Substitutions in a minibinder against a tick lipocalin

The target was a lipocalin from Rhipicephalinae.

Target sequence: MDSDNDTIFECLTSNRTHIDYETKKATFVWTVGGTRNVPKQEVPFFVSPGSTPGTMDMLIGDDPDVKEGIFYYFGQDCIVMDLEYRGHLCILWTARYLMHHVPPECIDQFVDTCGVDVDPRRRDLCPDD

Starting binder sequence: MLVRIYFEGDFIVLETTDEETGKVSRYSKNFDPDFVALVRRRSKPPSEEARAKALERLASLKPVRQ

This is the structural model for those sequences.
Amino acid sequence: MDSDNDTIFECLTSNRTHIDYETKKATFVWTVGGTRNVPKQEVPFFVSPGSTPGTMDMLIGDDPDVKEGIFYYFGQDCIVMDLEYRGHLCILWTARYLMHHVPPECIDQFVDTCGVDVDPRRRDLCPDD
Amino acid sequence: MLVRIYFEGDFIVLETTDEETGKVSRYSKNFDPDFVALVRRRSKPPSEEARAKALERLASLKPVRQ
Repeated sequence: MDSDNDTIFECLTSNRTHIDYETKKATFVWTVGGTRNVPKQEVPFFVSPGSTPGTMDMLIGDDPDVKEGIFYYFGQDCIVMDLEYRGHLCILWTARYLMHHVPPECIDQFVDTCGVDVDPRRRDLCPDD
Repeated sequence: MLVRIYFEGDFIVLETTDEETGKVSRYSKNFDPDFVALVRRRSKPPSEEARAKALERLASLKPVRQ
């Protein structure tokens, strides 16, 4: 089942909708679902500087629990992070313009960090470009 | 080494502070409003060892180009 269950969200996108310059916080709206018969949802993520090193604090939707985004890789072209949201998610974020040409280093970091055992090369992260 | 991540204008910033010298280094990139993701679901939260290694990697500011 490795090839068909390695991902929860095949196309997860994030749009920044607000920045608070004084507090250095930002609001992102994640678009989740909309594939494999899952209805598309937009979920606000209220992101703040983290209370511990190498993290950011997140309030998700109307859930009052602060979730910790743990950063594993902060590269020029991608970020690898961990977040508790509907499970323990290990996430490779890339800029949208790179979704068809994800740099090999980004793939290597994702595989190494998240324990992926399928070949993730050159797969479309979001088929609707 | 202290590692902080925050937003400044249109940039996401990774800031490191050398605790012995007090020197601050900043690595920032324009945070394109559109990101796409590939997600692997884990059965367990990250280990303390994994968190520690991640922090050490971030503190090194180790961009690798192919």

All structures and outcomes described here were computed, and they remain predictions untested by experiment.

1. The first mutant changed the binder's L to I at position 38, V to F at 39 and A to V at 54. L38 had touched target F110, P120 and L125, V39 target F9, L89 and I91, and A54 target Y72. The predicted grip loosened, so the starting design remained the parent sequence. F39 exchanged target F9 for E10 and L12. Its bulk, or the branching of I38, may have suited this binder strand poorly.

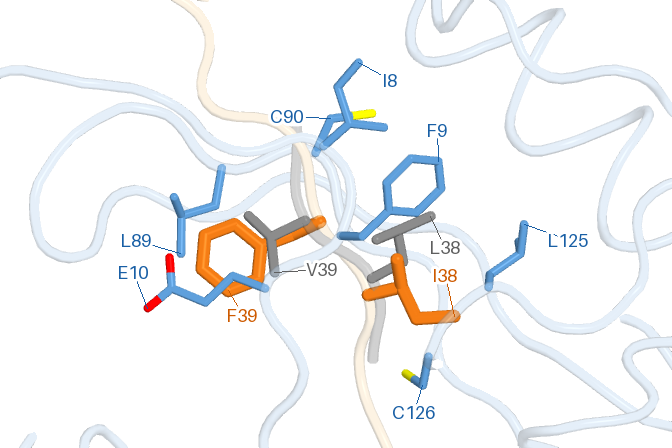
L to I at position 38 and V to F at 39, with old side chains gray, new ones orange and target residues, including F9, L89 and L125, blue. Each close-up shows one of several predicted models, with close polar atoms joined by dashes; some don't hold up in repeat predictions, and the text doesn't count them.

2. Next came D to E at position 34, R to S at 40 and R to N at 57. These residues had respectively met target R96, lain against target F110, C114 and V116, and hydrogen-bonded to target Q109. Modelled binding strength was about unchanged, and the parent sequence stayed. S40 kept the backbone bond to target C90, suggesting that the long arginine side chain was dispensable.

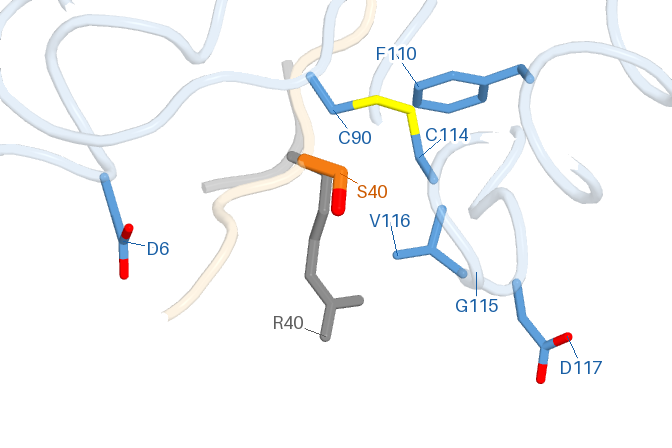
R to S at position 40, near target C90, F110 and V116.

3. This mutant combined F to V at position 35, R to N at 51 and Q to K at 66. F35 had rested on target W93, T94 and A95, R51 had formed a salt bridge with target E68, and Q66 had no lasting partner. Prediction placed it level with the parent sequence, which was retained. V35 preserved the backbone bond to target S14, while N51 hydrogen-bonded to target Y72, perhaps offsetting the lost bridge.

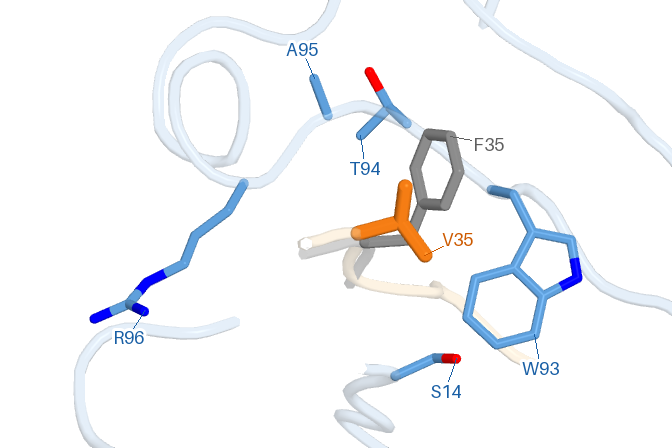
F to V at position 35, near target S14, W93 and T94.

4. The substitutions were R to D at position 51, L to R at 55 and R to M at 65. In the binder's helix, R51 had paired with target E68 and L55 had touched target P53, while loop residue R65 grazed target Q76. Predicted binding went down sharply, and the mutant was dropped. No reliable bound structure emerged, so repulsion between D51 and target E68 was only a possible cause.

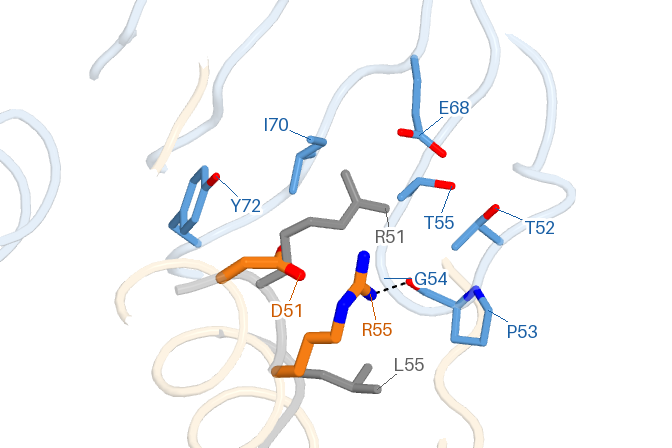
R to D at position 51 and L to R at 55, near target P53, E68 and I70.

5. Here K went to F at position 29, D to E at 34 and F to Q at 35. K29 had contacted target F74, G75 and I79, D34 target R96, and F35 target W93 through A95. The computed grip tightened, making this the parent sequence. F29 lay against target F74 and G75, and binder P33 gained a backbone bond to target R16. Aromatic packing plausibly helped, although no substitution was tested alone.

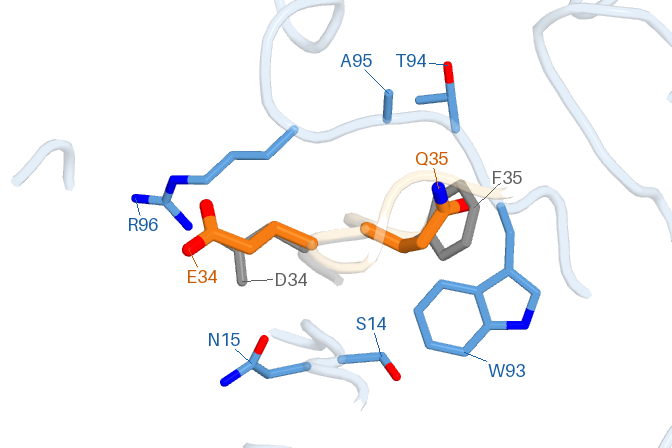
F to Q at position 35 and D to E at 34, near target S14, W93 and R96.

6. V to T at position 36 accompanied L to Y at 38. V36 had touched target T13, R96 and M99, and L38 target L92, F110, P120 and L125. Bearing both, the binder was predicted to bind more strongly and became the parent sequence. T36 hydrogen-bonded to the backbone of target L12. Y38 reached target V102 and R123 and bonded to the M99 backbone, probably filling this largely hydrophobic site better.

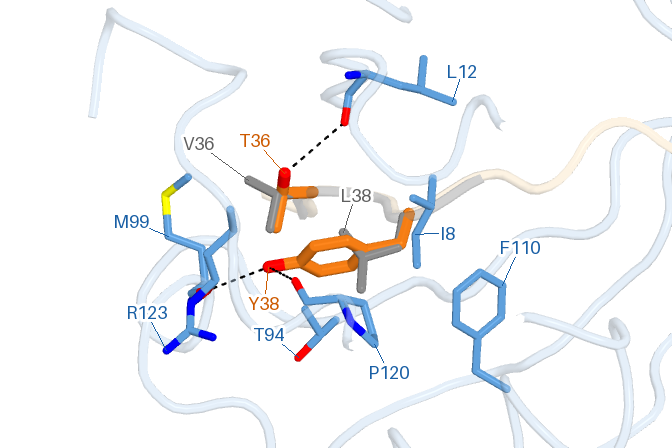
L to Y at position 38 and V to T at 36, near target L12, M99 and F110.

7. This mutant carried I to R at position 5, Y to E at 6 and I to A at 12. I5 had nestled among target residues including M56, F71 and F74, Y6 against target K24 and P49, and I12 against target F74 and I79. Prediction placed it far below the parent sequence. E6 gained a salt bridge to target K24, but adding charge and removing bulk at the greasy patch likely cost more.

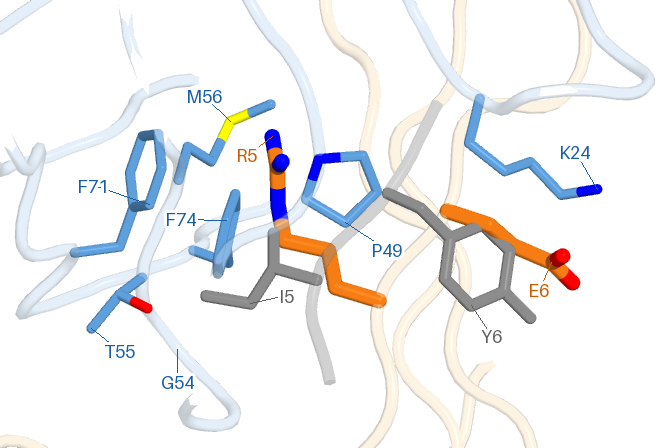
I to R at position 5 and Y to E at 6, near target K24, M56 and F71.

8. Next were R to F at position 4, D to I at 32 and A to S at 37. R4 had lacked a stable contact, D32 had touched target A95 and Y97, and A37 target L12 and W93. Expected binding went down, and none was kept. I32 lost target Y97, while S37 put a hydroxyl between hydrophobic neighbours. Either might have hurt, despite serine's extra bond to the target L12 backbone.

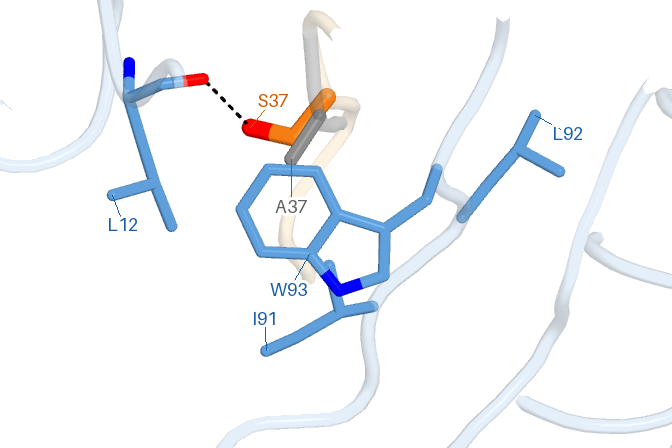
A to S at position 37, near target L12 and W93.

9. F to W at position 29 came with F to V at 31 and R to S at 40. F29 had lain along target F74 through Q76, F31 against target F28 and I79, and R40 against target C114 and V116. The modelled grip tightened, and all three entered the parent sequence. W29 covered target F74 and G75, the V31 backbone bonded to target R16, and S40 touched target F110 and V116. The contacts did not single out a cause.

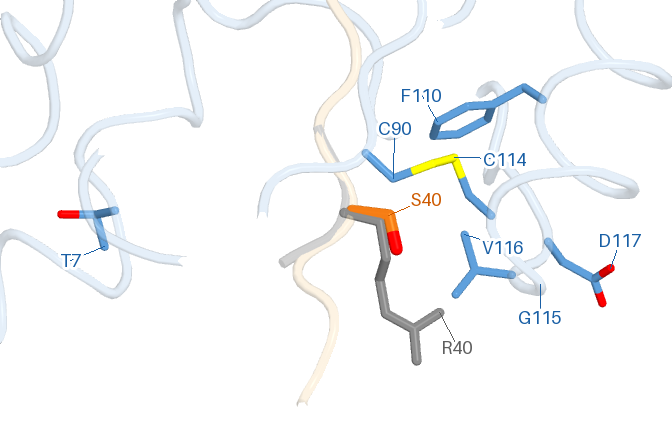
R to S at position 40, near target F110, C114 and V116.

10. This mutant paired W to F at position 29 with A to E at 50. W29 had rested on target F74 and G75, and A50 had only brushed target Y72. Predicted binding strength was essentially unchanged, so the parent sequence stood. F29 kept the same partners, suggesting that either aromatic ring could serve.

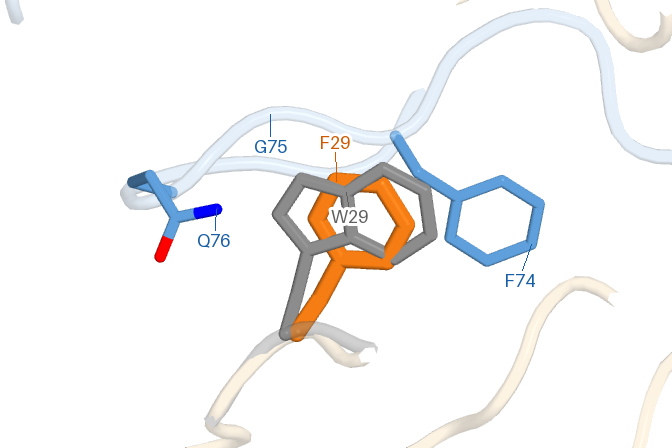
W to F at position 29, near target F74, G75 and Q76.

11. The substitutions were V to L at position 31, P to D at 33 and Y to F at 38. V31 and P33 had bonded through their backbones to target R16, and Y38 had touched target L92, V102, F110 and R122. Computation placed the mutant below the parent sequence. F38 kept most of that packing, but both bonds to target R16 disappeared, so a disturbed binder loop or the missing hydroxyl may have been responsible.

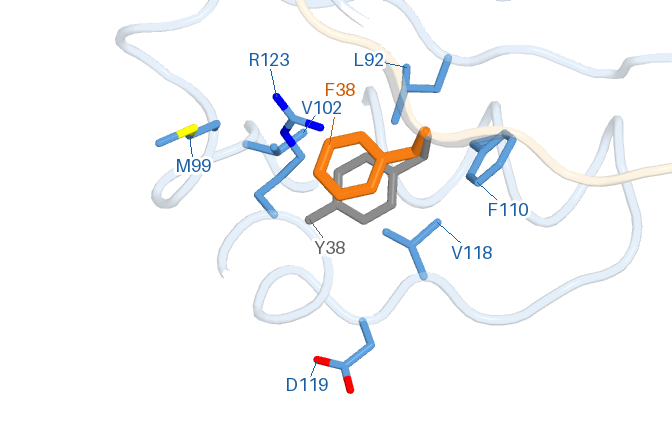
Y to F at position 38, near target L92, V102 and F110.

12. T to V at position 36 joined R to N at 57. T36 had hydrogen-bonded to the target L12 backbone, and R57 had engaged target Q109, D112 and T113. Predicted binding stayed flat, and neither was adopted. Those polar contacts vanished, so they apparently contributed little. This also hinted that Y38 had mattered more than T36 in mutant 6.

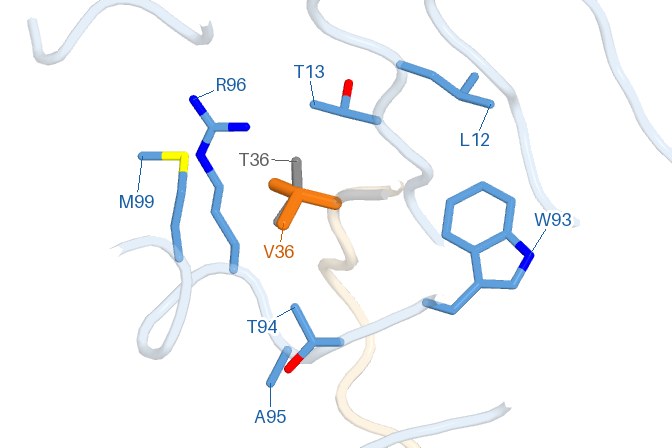
T to V at position 36, near target L12, T13 and M99.

13. Here I went to L at position 12, W to F at 29 and R to N at 57. I12 had touched target F74 and I79, W29 target F74 and G75, and R57 target Q109, D112 and T113. The expected grip loosened, leaving the parent sequence in place. L12 traded target I79 for M56. Since the other substitutions had been tolerated earlier, leucine's shape was the likeliest cause, though combined effects remained possible.

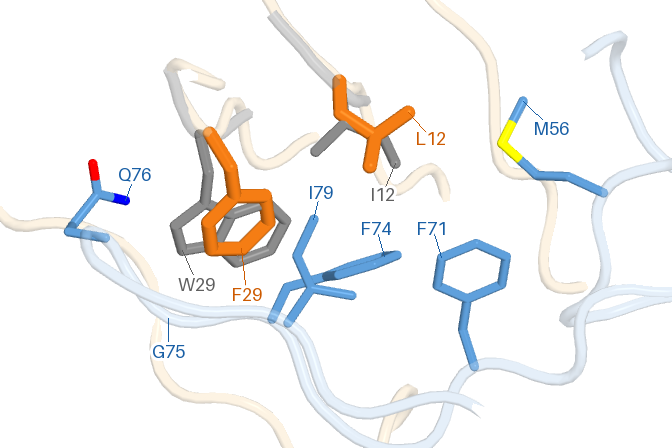
W to F at position 29 and I to L at 12, near target M56, F74 and I79.

14. This mutant combined V to Q at position 3, A to M at 37 and P to L at 45. V3 had paired backbones with target G54, A37 had faced target L12 and W93, and P45 target H88. The binder was predicted to bind far less strongly and was discarded. Q3 lost its backbone bond, and M37 reached target T13, S14, W30 and I91. Binder T36 also lost its bond to target L12, suggesting that the added contacts reflected crowding.

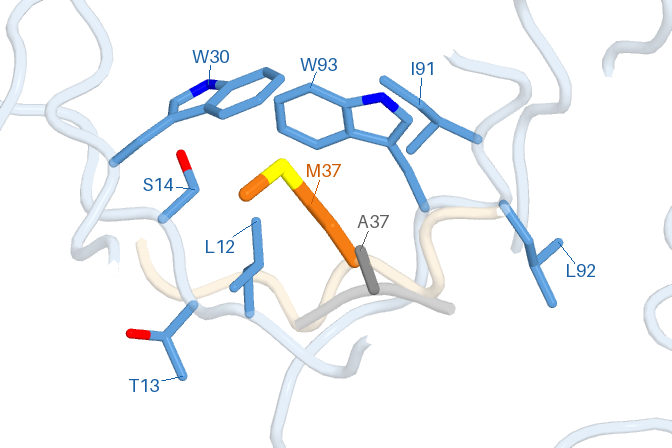
A to M at position 37, near target L12, W30 and W93.

15. L to R at position 14 accompanied L to F at 61. L14 had skimmed target F74, while L61 had lain against target Y73 and F74. Prediction put the mutant below the parent sequence. R14 now touched target F74, and F61 retained only target Y73. Charge beside an aromatic patch or the lost leucine packing could have explained the decline.

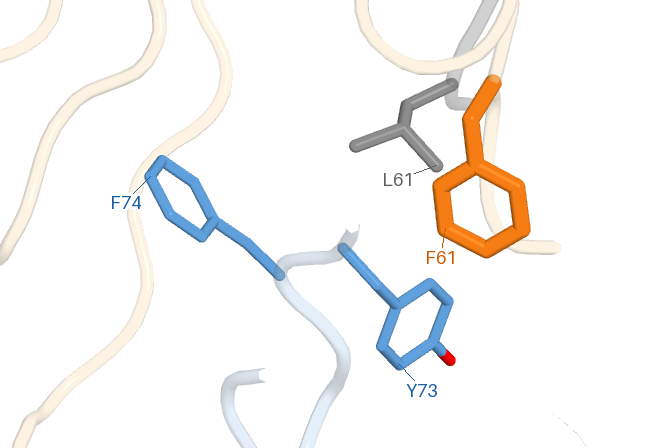
L to F at position 61, near target Y73 and F74.

16. I to M at position 5 came with V to L at 31 and A to I at 37. I5 had contacted target G54 through M56, F71 and F74, V31 target R16, and A37 target L12 and W93. Computed binding went down steeply, and the parent sequence stayed. M5 lost target T55, I37 reached target S14, W30 and I91, and binder T36 lost target L12, R96 and M99. As in mutant 14, bulk at position 37 may have displaced its neighbour.

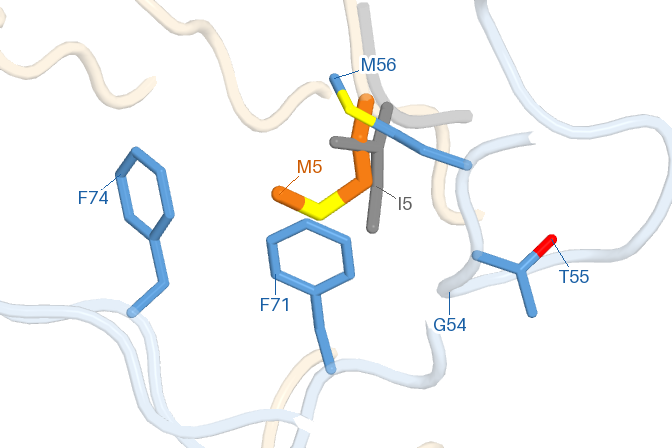
I to M at position 5, near target T55, M56 and F71.

The best design was mutant 9, which included the gains of mutants 5 and 6 and was predicted to bind far better than the start. It differed from the starting binder in carrying W29, V31, E34, Q35, T36, Y38 and S40.

Final binder sequence: MLVRIYFEGDFIVLETTDEETGKVSRYSWNVDPEQTAYVSRRSKPPSEEARAKALERLASLKPVRQ

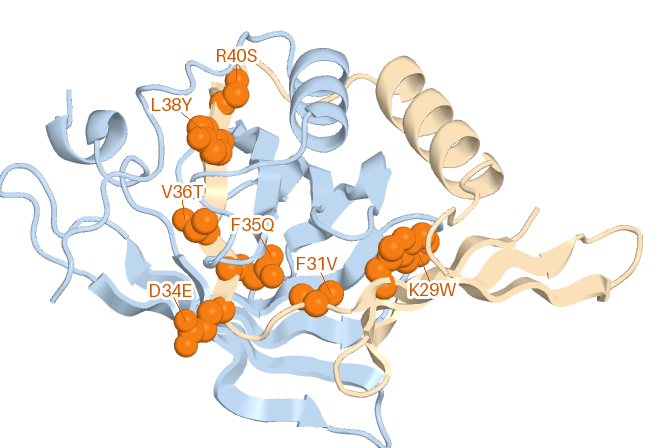
The final complex, with the target pale blue, the binder pale orange and side chains that differ from the start as orange spheres.

The predictions favored a binder strand, positions 34 to 42, whose backbone paired with target L12 and S14 on one side and the stretch from H88 to R96 on the other. Along it they favored a small alanine at 37, tyrosine at 38 and a compact valine at 39, while 34, 35, 36 and 40 accepted alternatives. At the target's hydrophobic patch around M56, F71 and F74, they favored isoleucine at binder positions 5 and 12 and an aromatic ring at 29. The preferred binder loop, with V31 and P33, held target R16 through backbone bonds.

Because substitutions came in groups, the cautions were inferences. The predictions argued against bulk at binder position 37, charge at 5 or 14, disturbing the loop from 31 to 33, and combining an acid at 51 with arginine at 55. Extra contacts alone did not ensure better predicted binding.